# Side-chain substitutions in a nanobody against a BON domain

The target is the BON domain of an uncharacterized protein in the gshII 5' region of Anaplasma centrale.

Target sequence: DDAAILIKINKELFQHGIFSSITVRVSEGRVLLTGTVDSPDKRLKAERVAWQQSEVKEVVNEIAVDK

Starting nanobody, numbered sequentially along the chain: EVQLVESGGGLVQPGRSLTLSCAASGFTFDDNIMGWYRQAPGKQRELVAAINSDGTKYADSVKGRFTISRDNAKNSIYLQMNSLRPEDTALYYCALFGVITLDLVVSNKPYWGQGTQVTVSS

Here is the predicted structure of the unmutated complex.
Amino acid sequence: DDAAILIKINKELFQHGIFSSITVRVSEGRVLLTGTVDSPDKRLKAERVAWQQSEVKEVVNEIAVDK
Amino acid sequence: EVQLVESGGGLVQPGRSLTLSCAASGFTFDDNIMGWYRQAPGKQRELVAAINSDGTKYADSVKGRFTISRDNAKNSIYLQMNSLRPEDTALYYCALFGVITLDLVVSNKPYWGQGTQVTVSS
Repeated sequence: DDAAILIKINKELFQHGIFSSITVRVSEGRVLLTGTVDSPDKRLKAERVAWQQSEVKEVVNEIAVDK
Repeated sequence: EVQLVESGGGLVQPGRSLTLSCAASGFTFDDNIMGWYRQAPGKQRELVAAINSDGTKYADSVKGRFTISRDNAKNSIYLQMNSLRPEDTALYYCALFGVITLDLVVSNKPYWGQGTQVTVSS
């Protein structure tokens, strides 16, 4: 369920303090991440959060890093 | 359908306090993230504080001075702003991040209020 995937990702992004800088789109188990973060670690964390969801088939990470 | 109505802005002196309120209607969902953003002239809109069912987050510039809270019975959030400074001057927006589906794509969608002006000046 794509909505359940989105909700779980958003809760994890909120807990890591990066939800407001990242937009999540989900279609057929494919997750697109966009937005801007201030470090590569945050970009990688967002991708890991997405892959941790069991129904996720693909993650495309288009998050930009802007120091 | 979804409506966010802010109130509580005004002109205040530095060091004073102000409480902003935002009433939400057309949407009741305990897992939604809600928050306050602000935009000063010539600057980008920035997060001030956010709240969900698990907790709160604050921008570094306001930690210790601002407190976000939620009243589920009134479907409302509040921002208590203490020790106000001139640099807090901005248009403050309430935000709700809803889940929508458009063309088989599920995404979160920010809903914005009209904003309430806070001016901190001698």

None of these binders has been made or assayed; all structures and binding outcomes are computed predictions.

## Mutant 1

The binder receives K57→R + I100→P + L104→G + K109→E. Its K57, in CDR2, lies against target F14 and Q15 and hydrogen-bonds to the Q15 backbone. In CDR3, the L104 backbone bonds to target S27, while I100 and K109 make no lasting contact.

With these substitutions in place, predicted binding is weaker than for the starting design, which remains the incumbent, or best design so far. No reliable bound arrangement emerges. Proline restricts a backbone and glycine loosens it, so CDR3 may change shape, but no single cause is isolated.

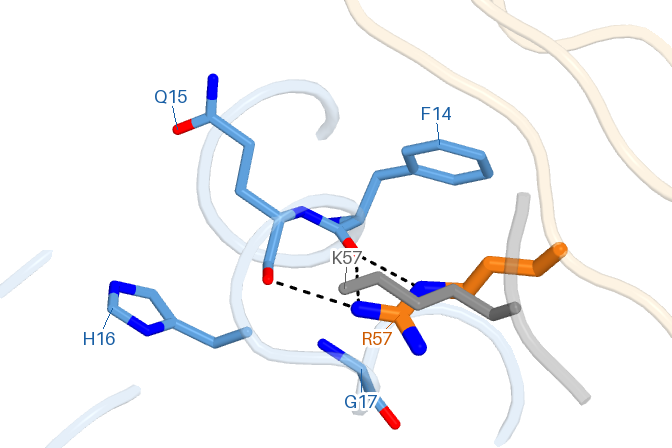
K57→R beside target F14, Q15, H16 and G17, with the old side chain gray, the new one orange and target residues blue. The close-ups each come from a single predicted structure, whose polar contacts are dashed; the discussion ignores those that don't recur across predictions.

## Mutant 2

Next comes I33→V + N52→W + K57→H + F97→Y. Binder I33, in CDR1, touches target F14 and F19. Binder N52 and K57 also meet F14, and F97 in CDR3 meets F19.

Introducing this set lowers predicted affinity, and the binder cannot be placed with confidence. Reshaping so many side chains around the target's aromatic rings may spoil their fit.

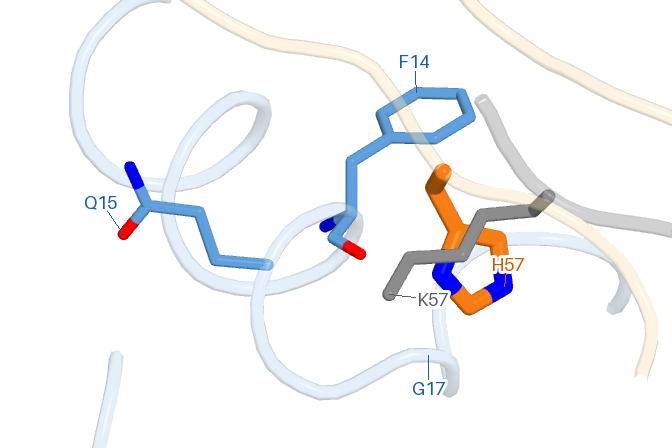
K57→H near target F14, Q15 and G17.

## Mutant 3

This mutant carries A50→V + D54→H + L104→Y + V106→K. In CDR2, A50 touches target F19, and D54 grazes target K11 and Q15. Near L104 in CDR3, V106 nestles against target helix residues D2, A3 and L6 while pairing backbones with target V26.

The predicted effect is greatly reduced binding, with no dependable model of the complex. A plausible cause is the long, charged lysine in a site that held a compact hydrophobic group, although the other substitutions may contribute.

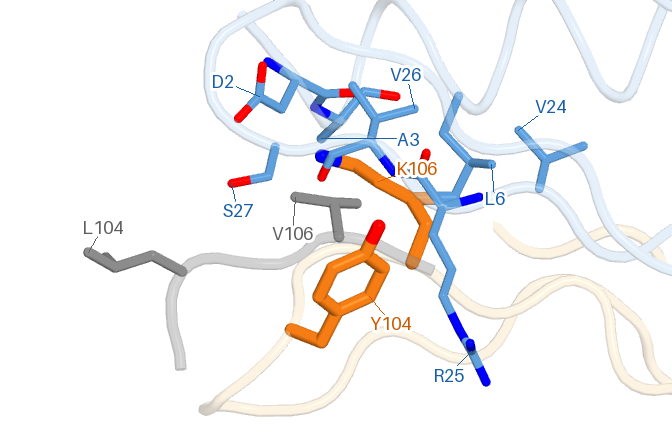
V106→K + L104→Y with target D2, A3, L6 and V24 through S27.

## Mutant 4

D31→Y + L104→Y replaces the CDR1 aspartate that forms a salt bridge with target K11 and the leucine whose backbone bonds to target S27.

The prediction is a probable loss of affinity, so the incumbent stays. The binder shifts: Y31 rests on target I7 and K11, and binder D54 takes over the salt bridge. Y104 bonds to the target V26 backbone and displaces binder V106 from target D2 and A3, while binder I100 replaces V99 against target L6. The new contacts may not repay those lost.

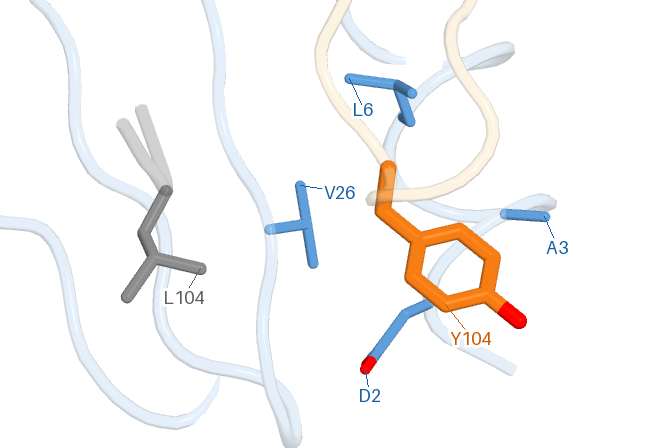
L104→Y near target D2, A3, L6 and V26, with the old binder overlaid on the new pose.

## Mutant 5

K57→R + F97→W keeps a positive charge beside target F14 and Q15 and an aromatic ring against target F19.

This mutant's computed binding is on par with the incumbent's, and it is not carried forward. R57 keeps the hydrogen bond to the target Q15 backbone and lies against F14 and G17. W97 reaches target S20 as well as F19, and binder D54 gains a salt bridge to target K11. These conservative changes seem to preserve the existing roles; added contacts need not add affinity.

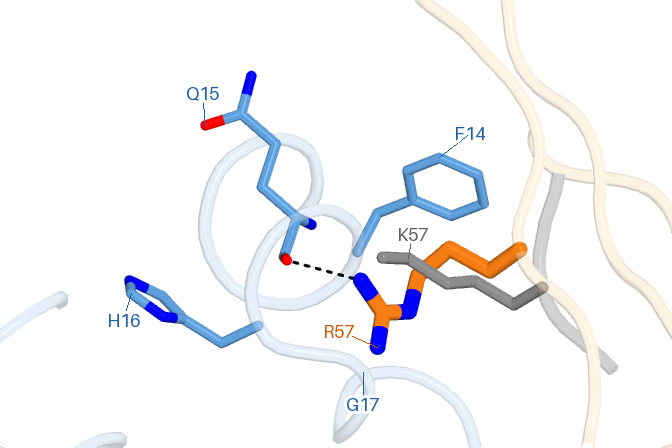
K57→R alongside target F14, Q15, H16 and G17.

## Mutant 6

N52→M + S107→L exchanges two polar binder residues for hydrophobic ones. N52 touches target F14, and S107, in CDR3, touches target R25.

With this pair, the modelled complex seems more tightly bound, and the mutant becomes the incumbent. M52 spans target K11 and F14, L107 only brushes target L6, V24 and R25, and binder N108 gains a hydrogen bond to target N10. Flexible methionine plausibly suits the surface formed by the aromatic ring and the lysine's hydrocarbon stem, though neither substitution is tested alone.

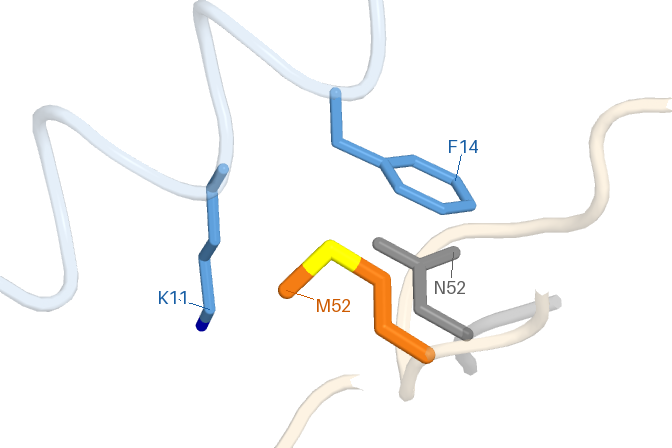
N52→M with target K11 and F14.

## Mutant 7

M52→S + V106→I shortens the side chain covering target K11 and F14 and enlarges the one against target D2, A3 and L6.

With both in place, predicted binding is far weaker than for the incumbent, and no trustworthy pose is found. Serine probably cannot cover the surface that methionine does, but the isoleucine's share in the loss is unresolved.

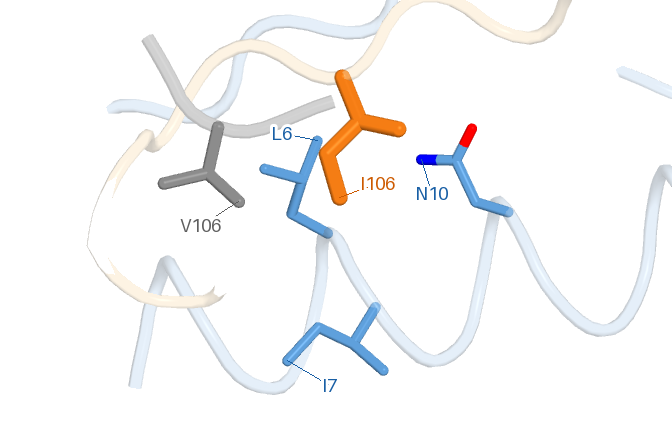
V106→I near target L6, I7 and N10, with the old binder overlaid on the new pose.

## Mutant 8

The substitutions are D54→V + K57→Y + N108→M. Binder D54 skims target K11 and Q15, K57 contacts target F14 and bonds to the Q15 backbone, and N108 bonds to target N10.

Introducing them sharply lowers predicted affinity, and the incumbent stands. Losing polar interactions may matter in this sequence context, but without a credible pose there are no contacts to explain the result.

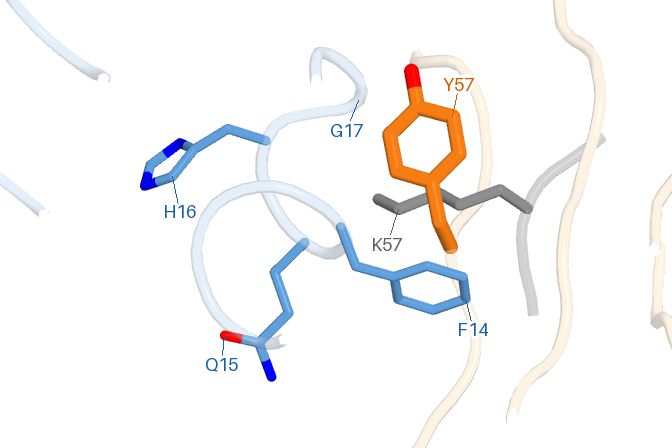
K57→Y beside target F14, Q15, H16 and G17.

## Mutant 9

D31→S + V105→T + V106→I alters CDR1 and CDR3. In the incumbent, D31 lies against target I7, V105 against target R25, and V106 against the start of the target helix.

The computed effect is a steep fall in binding, leaving the binder's placement uncertain. Serine may give up useful reach and negative charge near target I7 and K11, although the CDR3 changes cannot be excluded.

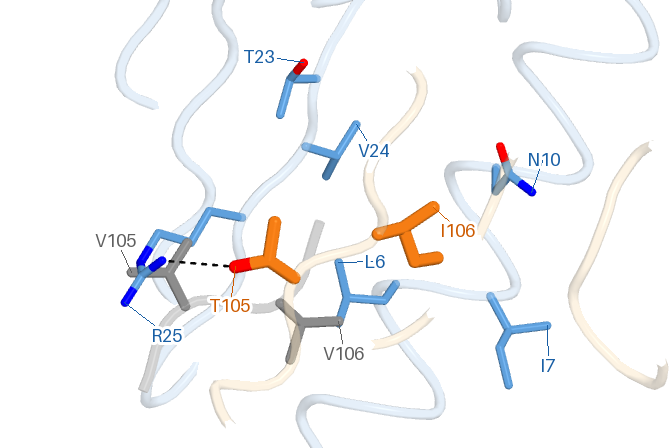
V105→T + V106→I near target L6, I7, N10 and T23 through R25, with the old binder overlaid on the new pose.

## Mutant 10

Here the binder takes D54→V + V105→T + V106→I + L107→Y. Its two valines sit against target R25 and the helix, whereas D54 and L107 make only glancing contact.

Predicted affinity is about level, so the incumbent is retained. V54 meets target K11, F14 and Q15, T105 meets target S27, Y107 meets target R25, and I106 keeps the valine's contacts. Framework Y37 and L47 reach target S20 and F19 respectively, while binder A50 leaves target F14. T105 and I106 are thus tolerable here, which casts suspicion on M52→S and D31→S in mutants 7 and 9.

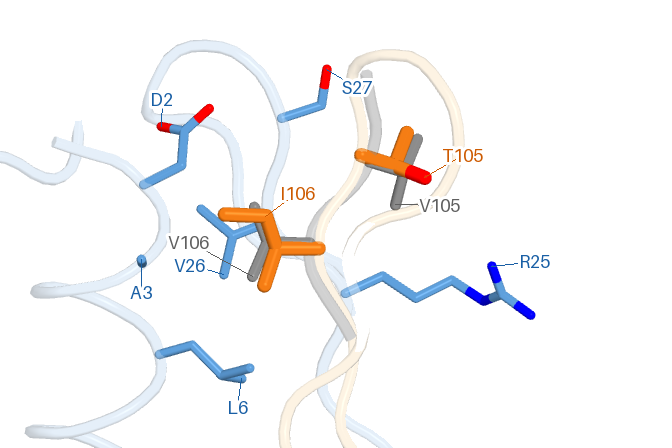
V105→T + V106→I with target D2, A3, L6 and R25 through S27.

## Mutant 11

D31→S + M52→N + D54→V + V105→T changes binder residues that respectively touch target I7, cover K11 and F14, graze K11 and Q15, and rest on R25.

This mutant's modelled binding is far weaker than the incumbent's, with no well-defined complex. Because V54 and T105 are accommodated in mutant 10, the losses of binder D31 and M52 are the likelier causes.

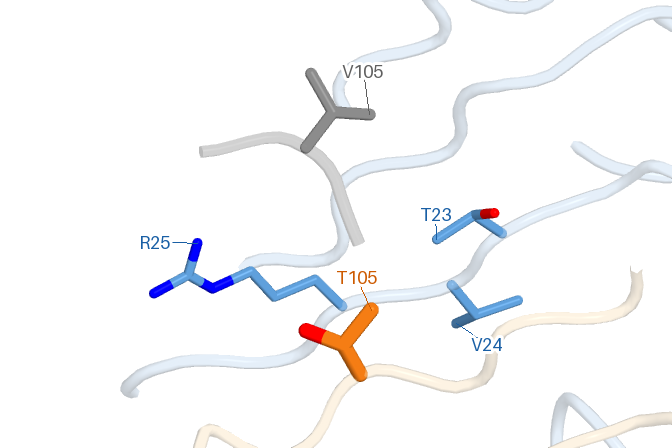
V105→T near target T23, V24 and R25, with the old binder overlaid on the new pose.

## Mutant 12

M52→N + K57→R + V106→I alters two CDR2 residues flanking target F14, along with the valine beside target D2, A3 and L6.

With these changes, the predicted complex seems more loosely bound than the incumbent's. N52 touches target F14 but not K11, while R57 and I106 preserve most of their predecessors' contacts. Binder Y37 and N108 reach target S20 and F19 respectively, but binder L104 loses its bond to target S27. Since R57 and I106 each appear in a neutral mutant, removing methionine is again the leading explanation.

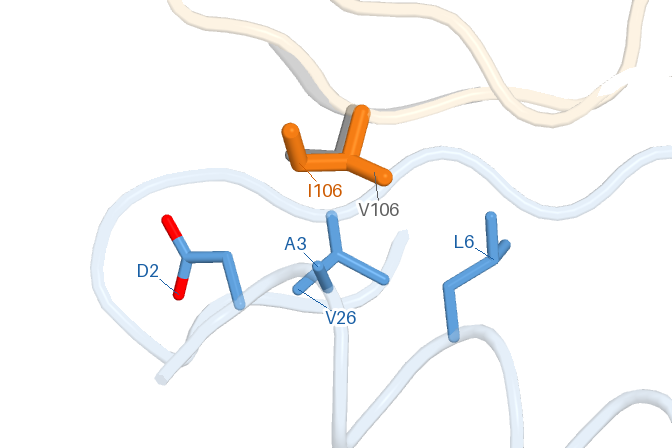
V106→I with target D2, A3, L6 and V26.

## Mutant 13

The set is K57→Y + F97→N + L104→G + N108→M. Binder K57 engages target F14 and Q15, F97 touches target F19, and L104 and N108 hydrogen-bond to target S27 and N10 respectively.

With this set in place, predicted binding is stronger, giving a new incumbent. Y57 lies against target F14 and G17 without the Q15 bond, N97 still touches target F19, and G104 keeps the backbone bond, which needs no side chain. M108 rests on target N10, and binder V99 gains target I7. Y57 and M108 also occur in the much weaker mutant 8, so context appears decisive: perhaps smaller residues at 97 and 104 help CDR3 settle.

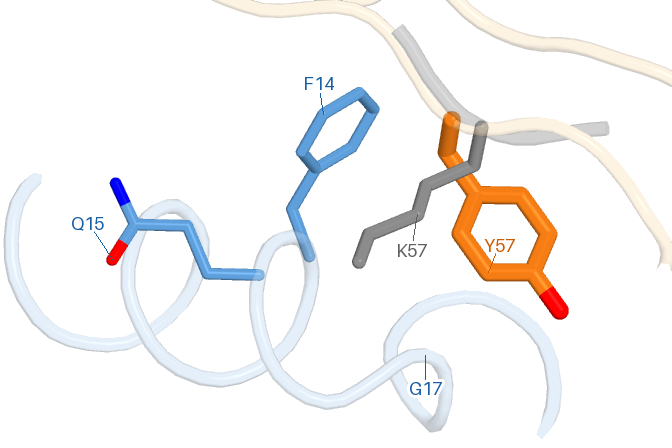
K57→Y near target F14, Q15 and G17.

## Mutant 14

The binder now receives D54→V + I100→V + P110→Q. In this incumbent, D54 lies against target K11 and forms a salt bridge with it. I100 and P110, in CDR3, have no persistent target contact.

Introducing the three greatly raises predicted affinity, and all are kept. V54 covers target K11, F14 and Q15, binder D31 takes up the K11 salt bridge, and binder A50 gains target F19. Valine may extend the hydrophobic surface beside binder M52 and Y57. Yet mutants 8, 10 and 11 contain it without improving, and V100 and Q110, though still making no steady contact, could act through loop shape.

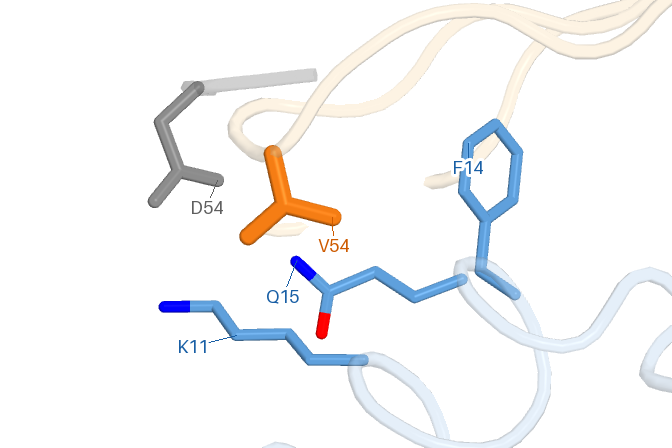
D54→V with target K11, F14 and Q15.

## What the target asks of a binder

Mutant 14 is the best design overall, with a confidently modelled interface and far stronger predicted binding than the start. It carries N52→M + D54→V + K57→Y + F97→N + I100→V + L104→G + S107→L + N108→M + P110→Q.

Final sequence: EVQLVESGGGLVQPGRSLTLSCAASGFTFDDNIMGWYRQAPGKQRELVAAIMSVGTYYADSVKGRFTISRDNAKNSIYLQMNSLRPEDTALYYCALNGVVTLDGVVLMKQYWGQGTQVTVSS

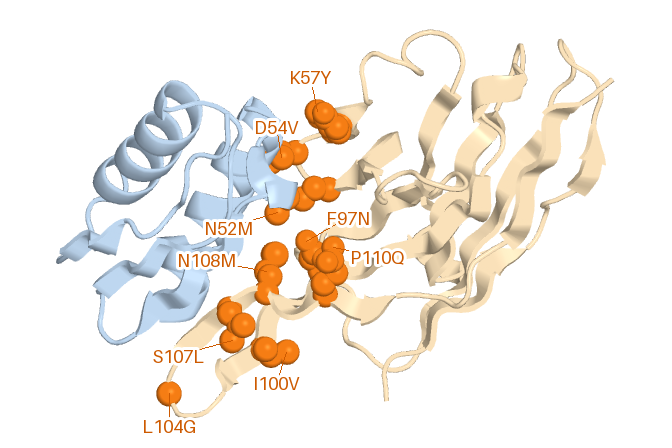
The final complex, with the target pale blue, the binder pale orange and side chains that differ from the start as orange spheres.

The predictions favor hydrophobic cover for target F14 and F19, supplied by binder I33, L47, A50, M52, V54 and Y57. They also favor an acidic residue at binder position 31, beside target I7 and K11.

In CDR3, they favor backbone hydrogen bonds from positions 104 and 106 to target S27 and V26, with a branched hydrophobic side chain at 106 against the helix. Nonpolar V99, V105 and M108 complete the interface against target L6, I7, R25 and N10.

The predictions discourage small polar residues at binder position 52, replacement of D31, tyrosine at 104 and lysine at 106. Each warning is inferred from combined substitutions, and context matters: every substitution in mutant 8, a large predicted loss, is present in the best design.